# Side-chain replacements in a minibinder against a bacterial thioesterase

The site on this thioesterase, from an unclassified bacterium, posed a mixed chemical problem. An exposed strand edge offered backbone hydrogen bonds, while the neighbouring helices interspersed hydrophobic side chains with charged ones. A binder had to pair with the strand and cover the nonpolar surface without leaving polar groups buried and unsatisfied.

Target sequence: MTHTLRIKVRGYHCDFYGHVNNARYLEFLEEARWGFLEDGLDLAEWKARGLGFVVTEVTIKYRRPAGLNAVLEVRTRTGSLGPRGGVILQDVVLVESGELAASAQITFAVIDLARGKAVPLDGEIAETLGRSLPPADGKDAS

Starting binder sequence: SPNRYGLTFRIKLKPTFEPDGSLPKFPVEVVVVDEVEGVDEEDIEEIKEDLAEVAPRTATFLFRKQ

Backbone model:
Amino acid sequence: MTHTLRIKVRGYHCDFYGHVNNARYLEFLEEARWGFLEDGLDLAEWKARGLGFVVTEVTIKYRRPAGLNAVLEVRTRTGSLGPRGGVILQDVVLVESGELAASAQITFAVIDLARGKAVPLDGEIAETLGRSLPPADGKDAS
Amino acid sequence: SPNRYGLTFRIKLKPTFEPDGSLPKFPVEVVVVDEVEGVDEEDIEEIKEDLAEVAPRTATFLFRKQ
């Protein structure tokens, strides 16, 4: 399942050239990840357990500018899951044209903050994030 | 930014976890991964600086400093 968030570009998003500042996209991606995780996880329980979702790498490609008053749609899904973390995939789409403004891969780990250690990505956490994964081999995929 | 289309950046955040349970620190490294012909190196460095400034505060979910 893909989560979506719409953002209208305002003047404070833009740089001197009249387009969304390249680093601003990181903030859009963060907001969308909050929404994505809130839909699938009991965040109050995570906080009570002292768990954090920590980004360790972002790979971002800039494709097209987004100007004032453009409507962006940030699409978020789980790309893969590993033993102690995974990858979240995020696309930023210009709604009017259907073209990509940016695309990103977000590498993350779930951290037990009291211990300072990554926790195994298993059980309820892996199950919840796994609902957003693409089908593994195309059996009845739609 | 003048010509940044097709550029790909990799932002590495290396949290340092302290045994005393203090919050992780996020040293940041930004590299360009996929360059496009005609992009000014000064613009690339400016983008890298902006990304390095913003990335650490967008990298943590659920834990705000009290």
């Amino acid at each position: 399942m893909t989560h979506t968030l719409r953002i209208k570009v305002r003047g404070y998003h833009c740089d001197f050239y009249g387009h969304v500042n390249n680093a601003r996209y990181l903030e859009f991606l963060e907001e969308a990840r909050w929404g994505f995780l809130e839909d699938g996880l009991d965040l109050a329980e995570w906080k009570a357990r002292g768990l954090g979702f920590v980004v360790t790498e972002v790979t971002i490609k800039y494709r097209r500018p987004a100007g004032l008053n453009a409507v962006l749609e940030v699409r978020t899904r789980t790309g893969s899951l590993g033993p102690r973390g995974g990858v979240i995939l995020q696309d930023v789409v210009l709604v009017e044209s259907g073209e990509l403004a940016a695309s990103a891969q977000i590498t993350f780990a779930v951290i037990d903050l009291a211990r300072g250690k990554a926790v195994p990505l298993d059980g309820e956490i892996a199950e919840t994030l796994g609902r957003s994964l693409p089908p593994a081999d195309g059996k009845d995929a739609s | 930014s003048p010509n940044r289309y097709g550029l790909t950046f990799r932002i590495k955040l290396k949290p340092t976890f302290e045994p005393d349970g203090s919050l992780p620190k996020f040293p940041v490294e930004v590299v360009v991964v996929d360059e496009v012909e005609g992009v000014d190196e000064e613009d690339i460095e400016e983008i890298k600086e902006d990304l390095a400034e913003v990335a650490p505060r967008t990298a943590t979910f659920l834990f705000r400093k009290q």

All structures and outcomes were computed, and none was tested by experiment.

In the starting model of the 66-residue minibinder, the first strand paired with the target strand from Thr56 to Tyr62. The binder's helix lay against target Ala23, Leu26, Glu27 and Glu30, and the following loop reached target Trp34 and Leu37. Each variant carried two binder replacements and was compared with the running best, initially the starting design.

## Arg4Pro and Leu7Glu

Arg4Pro with Leu7Glu lowered predicted binding relative to the running best. In the binder's N-terminal loop, Arg4 had hydrogen-bonded to the backbone of target Val20 and rested against Asn22. Proline touched target Asn22 and Tyr62 but could not donate that bond. Glu7 preserved the strand pairing with target Tyr62. New hydrogen bonds from binder Ser1 apparently did not compensate, and binder Ile47 lost contact with target Asn22.

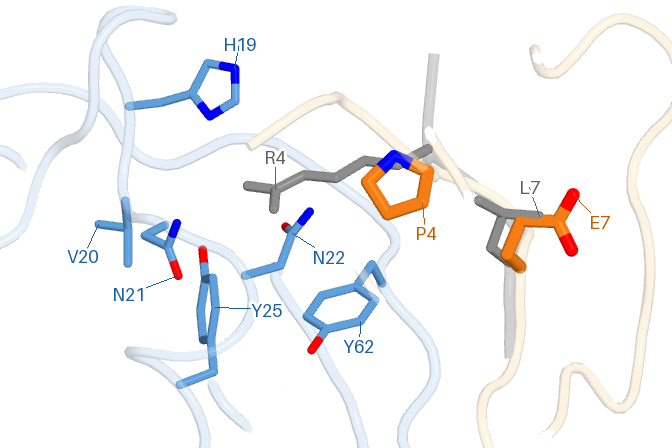
Arg4Pro and Leu7Glu near target Val20, Asn22 and Tyr62, with old side chains in gray, new ones in orange and target residues in blue. These views use one predicted model apiece and draw its polar contacts as dashes; some don't hold up in repeat predictions, and the text doesn't count them.

## Asp34Ile and Arg64Lys

The model suggested that Asp34Ile with Arg64Lys severely hindered recognition of the target. Asp34, in the binder's second strand, had only grazed target Lys61, and Arg64, in the C-terminal loop, had only grazed target Glu30. The variant could not be placed reliably on the target, and such marginal contacts did not explain so large a loss.

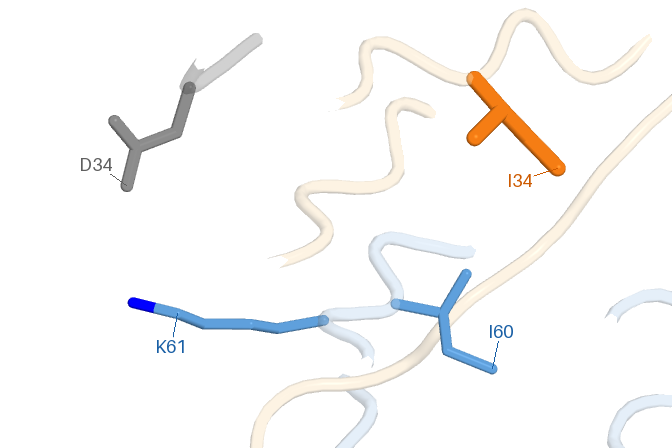
Asp34Ile near target Ile60 and Lys61, with the variant laid onto the earlier design's pose.

## Ala59Ser and Leu62Phe

The Ala59Ser and Leu62Phe variant was predicted to bind about as well as the running best. At the end of the binder helix, serine kept the backbone hydrogen bond to target Val55 and added some contact with it. In the adjoining loop, phenylalanine exchanged faint contacts with target Leu43, Lys47 and Leu51 for packing against Leu113. The pair was not retained.

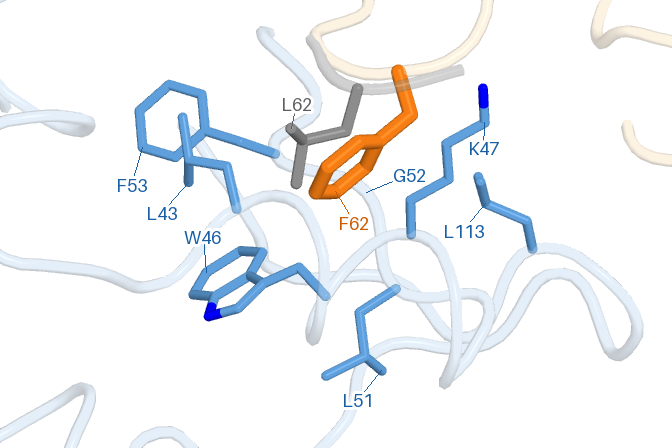
Leu62Phe among target Leu43, Lys47, Leu51 and Leu113.

## Phe9Tyr and Arg57Lys

Phe9Tyr with Arg57Lys left predicted binding flat. In the binder's first strand, tyrosine preserved both the backbone pairing with target Ile60 and the contact with Tyr62. In the helix, lysine gave up arginine's salt bridge to target Glu27 and only brushed Glu30, suggesting that this ion pair was dispensable.

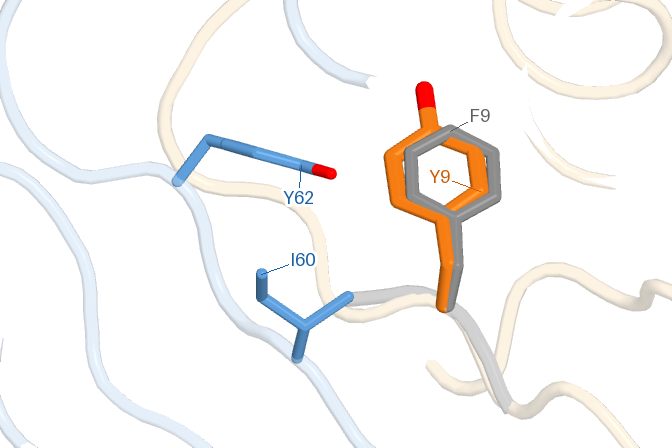
Phe9Tyr beside target Ile60 and Tyr62.

## Leu7Phe and Phe26Leu

In the model, Leu7Phe with Phe26Leu did not appreciably affect recognition. Binder position 7 still bonded to target Tyr62 through its backbone, an interaction available to most side chains. In the second strand, the smaller Leu26 lost the contact that phenylalanine had made with target Val54, at no evident net cost.

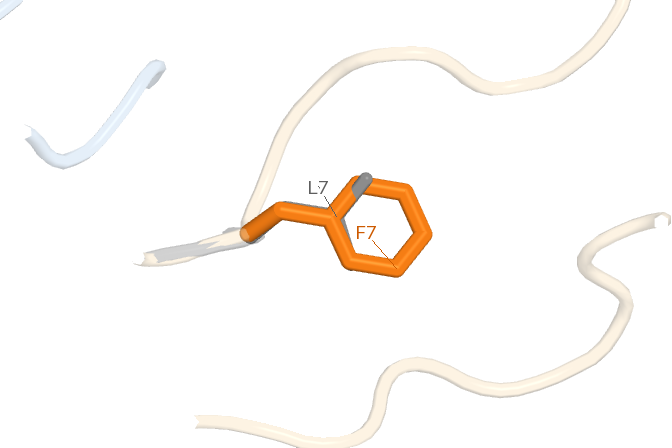
Leu7Phe, with no target residue close enough to be drawn.

## Pro27Lys and Val31Glu

The Pro27Lys and Val31Glu variant was expected to bind more avidly than the running best, and replaced it. Both positions lay in the binder's second strand, and neither touched the target consistently before or after. Elsewhere, binder Pro2 lost contact with target Tyr17, as did binder Lys12 with target Glu57, so the contacts did not explain the gain. Removing proline restores a backbone amide hydrogen and may have favoured the binder's own sheet, but neither replacement was tested alone.

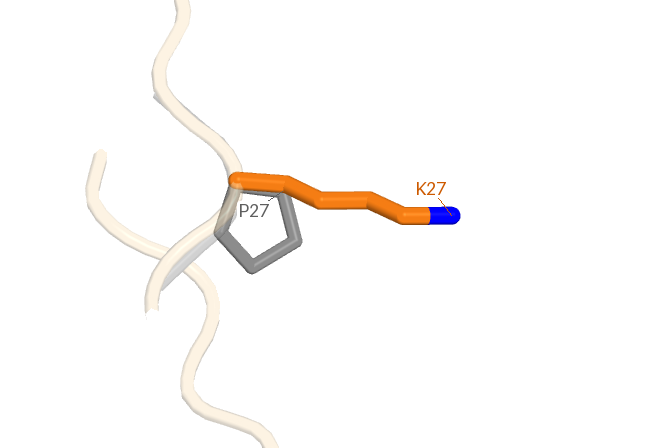
Pro27Lys, with no target residue near enough to be shown.

## Phe9Tyr and Lys12Met

Predicted binding was level with the new running best after Phe9Tyr and Lys12Met. Tyrosine again reproduced phenylalanine's interactions with target Ile60 and Tyr62. Further along the strand, Lys12 had lightly touched target Thr56 and Glu57, and methionine grazed only Thr56. The positive charge there appeared to contribute little.

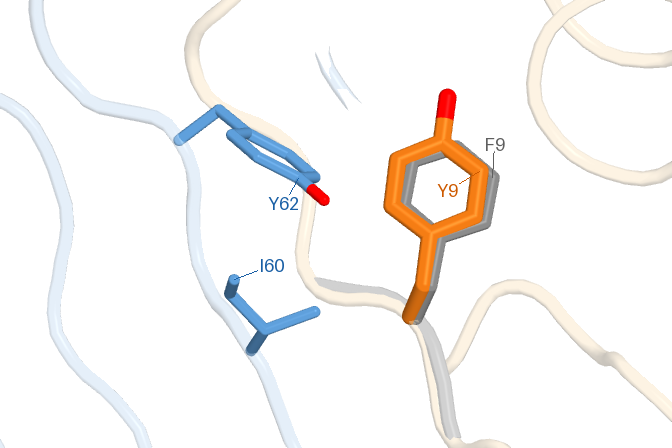
Phe9Tyr next to target Ile60 and Tyr62.

## Phe9Leu and Leu51Tyr

The model indicated that Phe9Leu with Leu51Tyr hindered recognition. Leu9 kept the backbone bond to target Ile60 but lost the packing against Tyr62. In the binder helix, Leu51 had contacted target Ala23 and Leu26. Tyrosine kept these, extended to target Asn22, Ile60 and Tyr62, and hydrogen-bonded to Tyr62 and the Asn22 backbone. The lost aromatic contact at position 9 or crowding by the larger residue at 51 may have outweighed these additions.

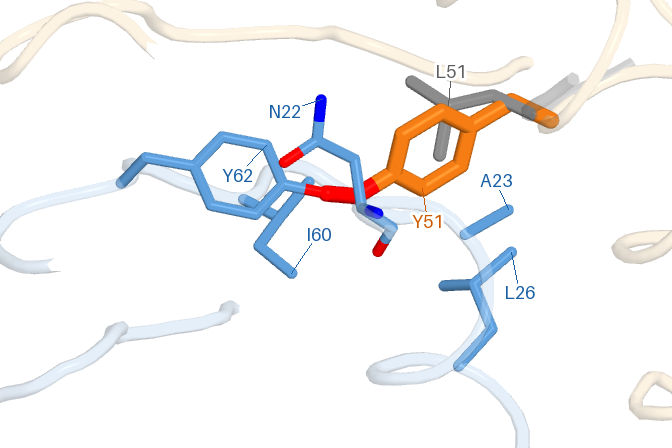
Leu51Tyr among target Asn22, Ala23, Leu26, Ile60 and Tyr62.

## Ile11Leu and Ala59Phe

The Ile11Leu and Ala59Phe variant was predicted to bind less avidly than the running best. From the binder's first strand, Ile11 had reached target Leu26 and Val58, whereas leucine retained only Val58. Phe59 now lay against target Leu26, Val55 and Val58, while binder Leu13 and Pro15 lost contact with target Val55 and Val54, respectively. The bulky ring may have disturbed the strand's seating, although losing the strand-favouring branched shape of isoleucine could also have contributed.

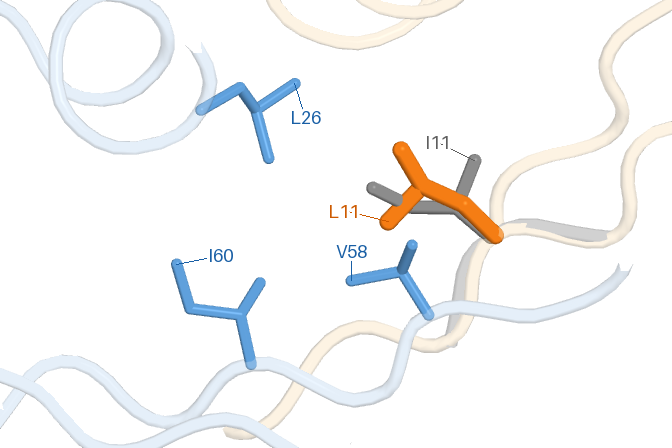
Ile11Leu near target Leu26, Val58 and Ile60.

## Thr8Tyr and Phe61Leu

Thr8Tyr with Phe61Leu left computed binding essentially unchanged. On the binder's first strand, tyrosine turned light contacts with target Thr59 and Lys61 into firmer ones. In the loop after the helix, leucine kept phenylalanine's contacts with target Trp34, Leu37 and Phe53, including the backbone bond to Phe53, and added Glu30 and Arg33. An aromatic ring therefore seemed unnecessary at binder position 61.

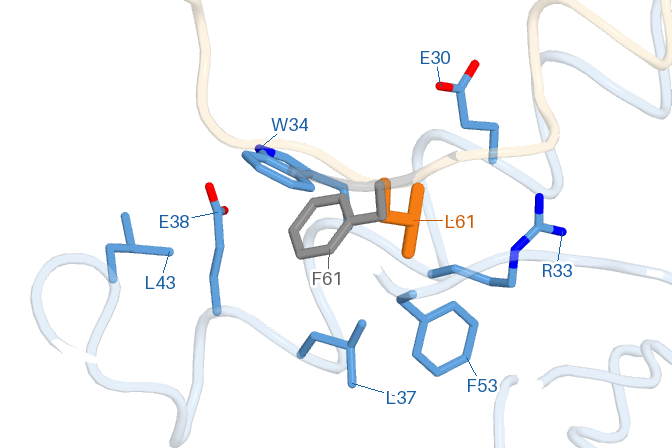
Phe61Leu near target Glu30, Arg33, Trp34, Leu37 and Phe53.

## Phe63Met and Arg64Phe

The model suggested no real effect on recognition from Phe63Met with Arg64Phe. In the binder's C-terminal loop, Phe63 had only skimmed target Lys47, and Arg64 had lacked a stable partner. Methionine settled against target Trp46 and Lys47, and the new phenylalanine also met Lys47. These peripheral contacts were perhaps too exposed to matter.

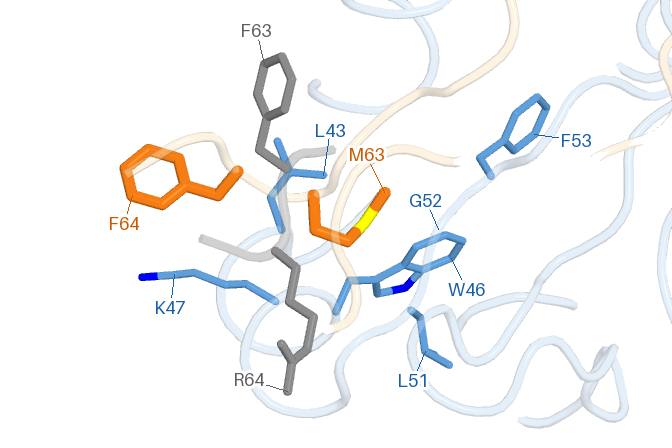
Phe63Met and Arg64Phe near target Trp46 and Lys47, with the old binder laid onto the new pose.

## Thr8Val and Phe17Tyr

The Thr8Val and Phe17Tyr variant was expected to bind about as well as the running best. Valine, similar in shape to threonine, made firmer contact with target Lys61. In the loop after the binder's first strand, tyrosine covered target Ile111, Leu113 and Gly116, as phenylalanine had. The added hydroxyl found no hydrogen-bonding partner on the target.

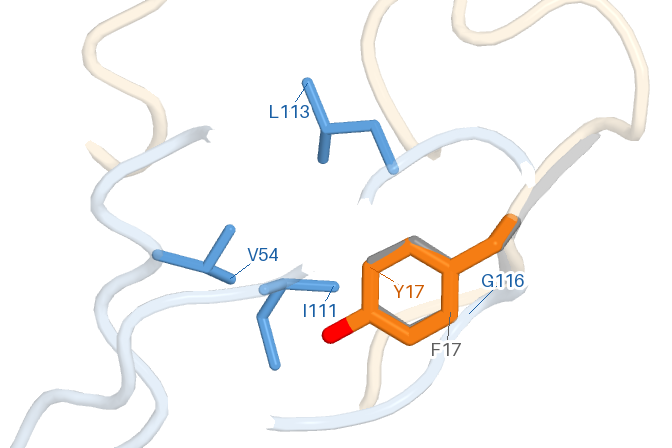
Phe17Tyr against target Ile111, Leu113 and Gly116.

## Ala59Ser and Phe61Ile

Ala59Ser with Phe61Ile held predicted binding steady. Serine again maintained the backbone bond to target Val55. Isoleucine kept the contacts with target Trp34 and Leu37 and the backbone bond to Phe53, while trading packing against Phe53 for Arg33. This hydrophobic patch appeared tolerant of side-chain shape.

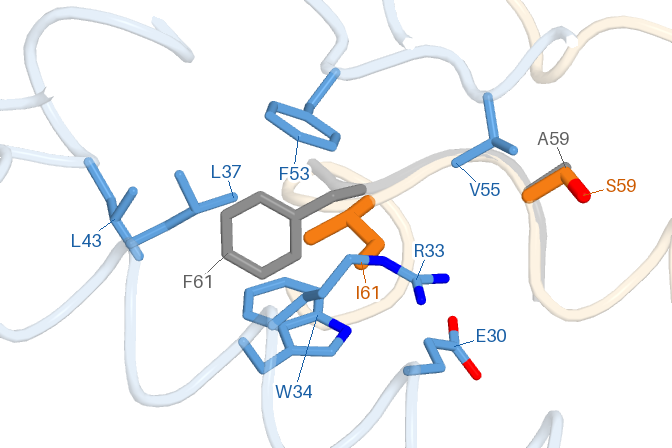
Phe61Ile and Ala59Ser near target Arg33, Trp34, Leu37, Phe53 and Val55.

## Glu35Lys and Phe61Gln

According to the model, Glu35Lys with Phe61Gln enhanced recognition, and this variant became the running best. Position 35, in the binder's second strand, had no persistent target contact with either charge. Gln61 retained phenylalanine's contacts with target Trp34 and Leu37 and its backbone bond to Phe53. It also lay against target Glu30 and Arg33, hydrogen-bonding to Arg33 and the Glu30 backbone. A nonpolar stem ending in an amide plausibly suited this mixed surface, but the gain could not be assigned to either replacement alone.

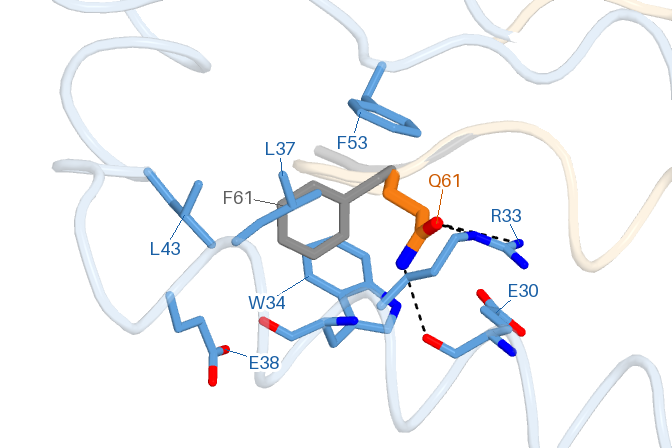
Phe61Gln among target Glu30, Arg33, Trp34, Leu37 and Phe53.

## Glu18Gln and Gln61Leu

The Glu18Gln and Gln61Leu variant was predicted to bind comparably to the running best. Binder loop position 18 remained only loosely in touch with target Leu113 and Ala114. Leu61 contacted target Glu30, Arg33, Trp34 and Phe53 and kept the backbone bond to Phe53, but lacked glutamine's other hydrogen bonds. Their loss without a net penalty cautioned against crediting them with the preceding gain.

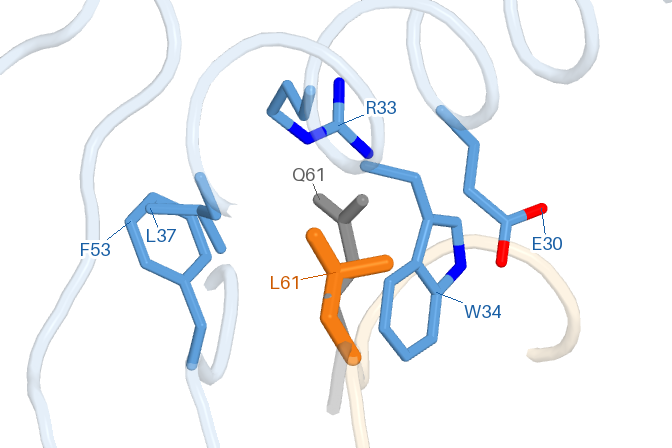
Gln61Leu near target Glu30, Arg33, Trp34, Leu37 and Phe53.

## Leu7Met and Leu51Asp

Leu7Met with Leu51Asp sharply reduced predicted binding. Met7 preserved the backbone pairing with target Tyr62, but Asp51 lost leucine's contacts with target Ala23 and Leu26. The binder shifted, and its Arg4, Thr8 and Pro15 lost interactions with target Asn22, Lys61 and Val54, respectively. A short, charged side chain facing a hydrophobic patch was the likelier cause, since burying a carboxylate is costly, although it was not tested alone.

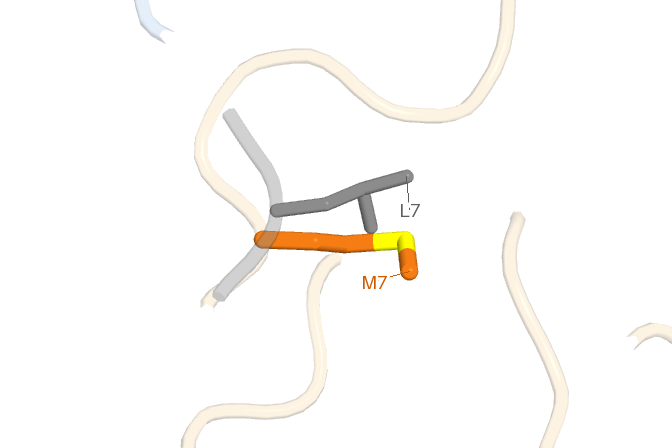
Leu7Met, with no target residue within drawing range.

## Arg10Lys and Pro24Ala

The model suggested that Arg10Lys with Pro24Ala made little difference to recognition. In the binder's first strand, lysine still lay against target Glu57 but lacked arginine's salt bridge. In the loop, alanine lost proline's slight contact with target Leu113. New contacts from binder Thr60 to target Val54, and from binder Lys65 to target Ala48 and Arg49, may have offset these losses.

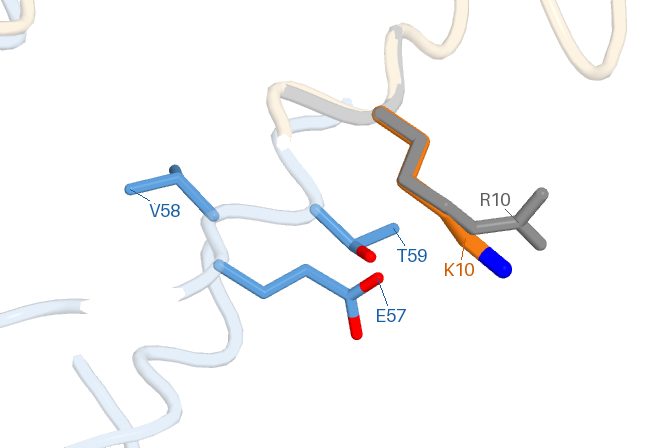
Arg10Lys beside target Glu57, Val58 and Thr59.

## The resulting design and the site's preferences

The best design overall carried Pro27Lys, Val31Glu, Glu35Lys and Phe61Gln. Its interface was modelled with confidence, and its predicted binding was far better than that of the starting design.

Final binder sequence: SPNRYGLTFRIKLKPTFEPDGSLPKFKVEVEVVDKVEGVDEEDIEEIKEDLAEVAPRTATQLFRKQ

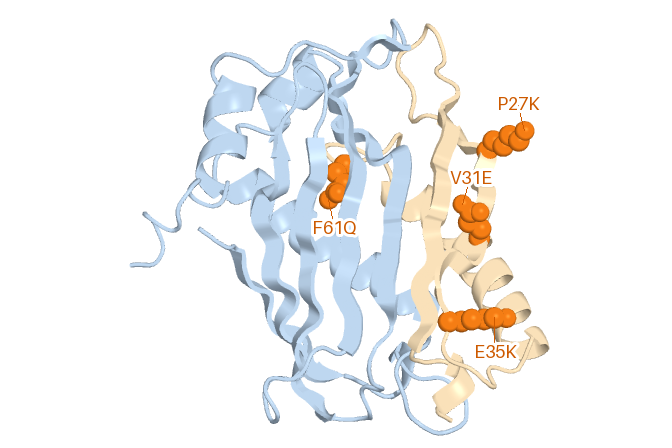
The whole final complex, with the target in pale blue, the binder in pale orange and side chains that differ from the start as orange spheres.

The predictions favoured an interface built on backbone pairing: binder Gly6, Leu7, Phe9, Ile11 and Leu13 with the target strand from Thr56 to Tyr62, and binder positions 59 and 61 with target Val55 and Phe53. Because replacements came in pairs, the side-chain preferences remained inferences. The favoured binder had phenylalanine or tyrosine at position 9 against target Tyr62, isoleucine at 11 and leucine at 51 around target Leu26, and a small residue at 59. Position 61 accepted glutamine or several hydrophobic residues against target Trp34, and position 17 accepted phenylalanine or tyrosine against target Ile111.

The salt bridges to target Glu27 and Glu57 each appeared dispensable, and extra peripheral packing brought no predicted gain. Both improving variants placed charged residues on the binder's second strand, away from steady target contact.

The predictions argued most strongly against Asp51 with Met7 and, for unexplained reasons, Ile34 with Lys64. They also disfavoured Pro4 with Glu7, and the pairs that put a large aromatic at binder position 51 or 59 while changing the strand's side chain at 9 or 11.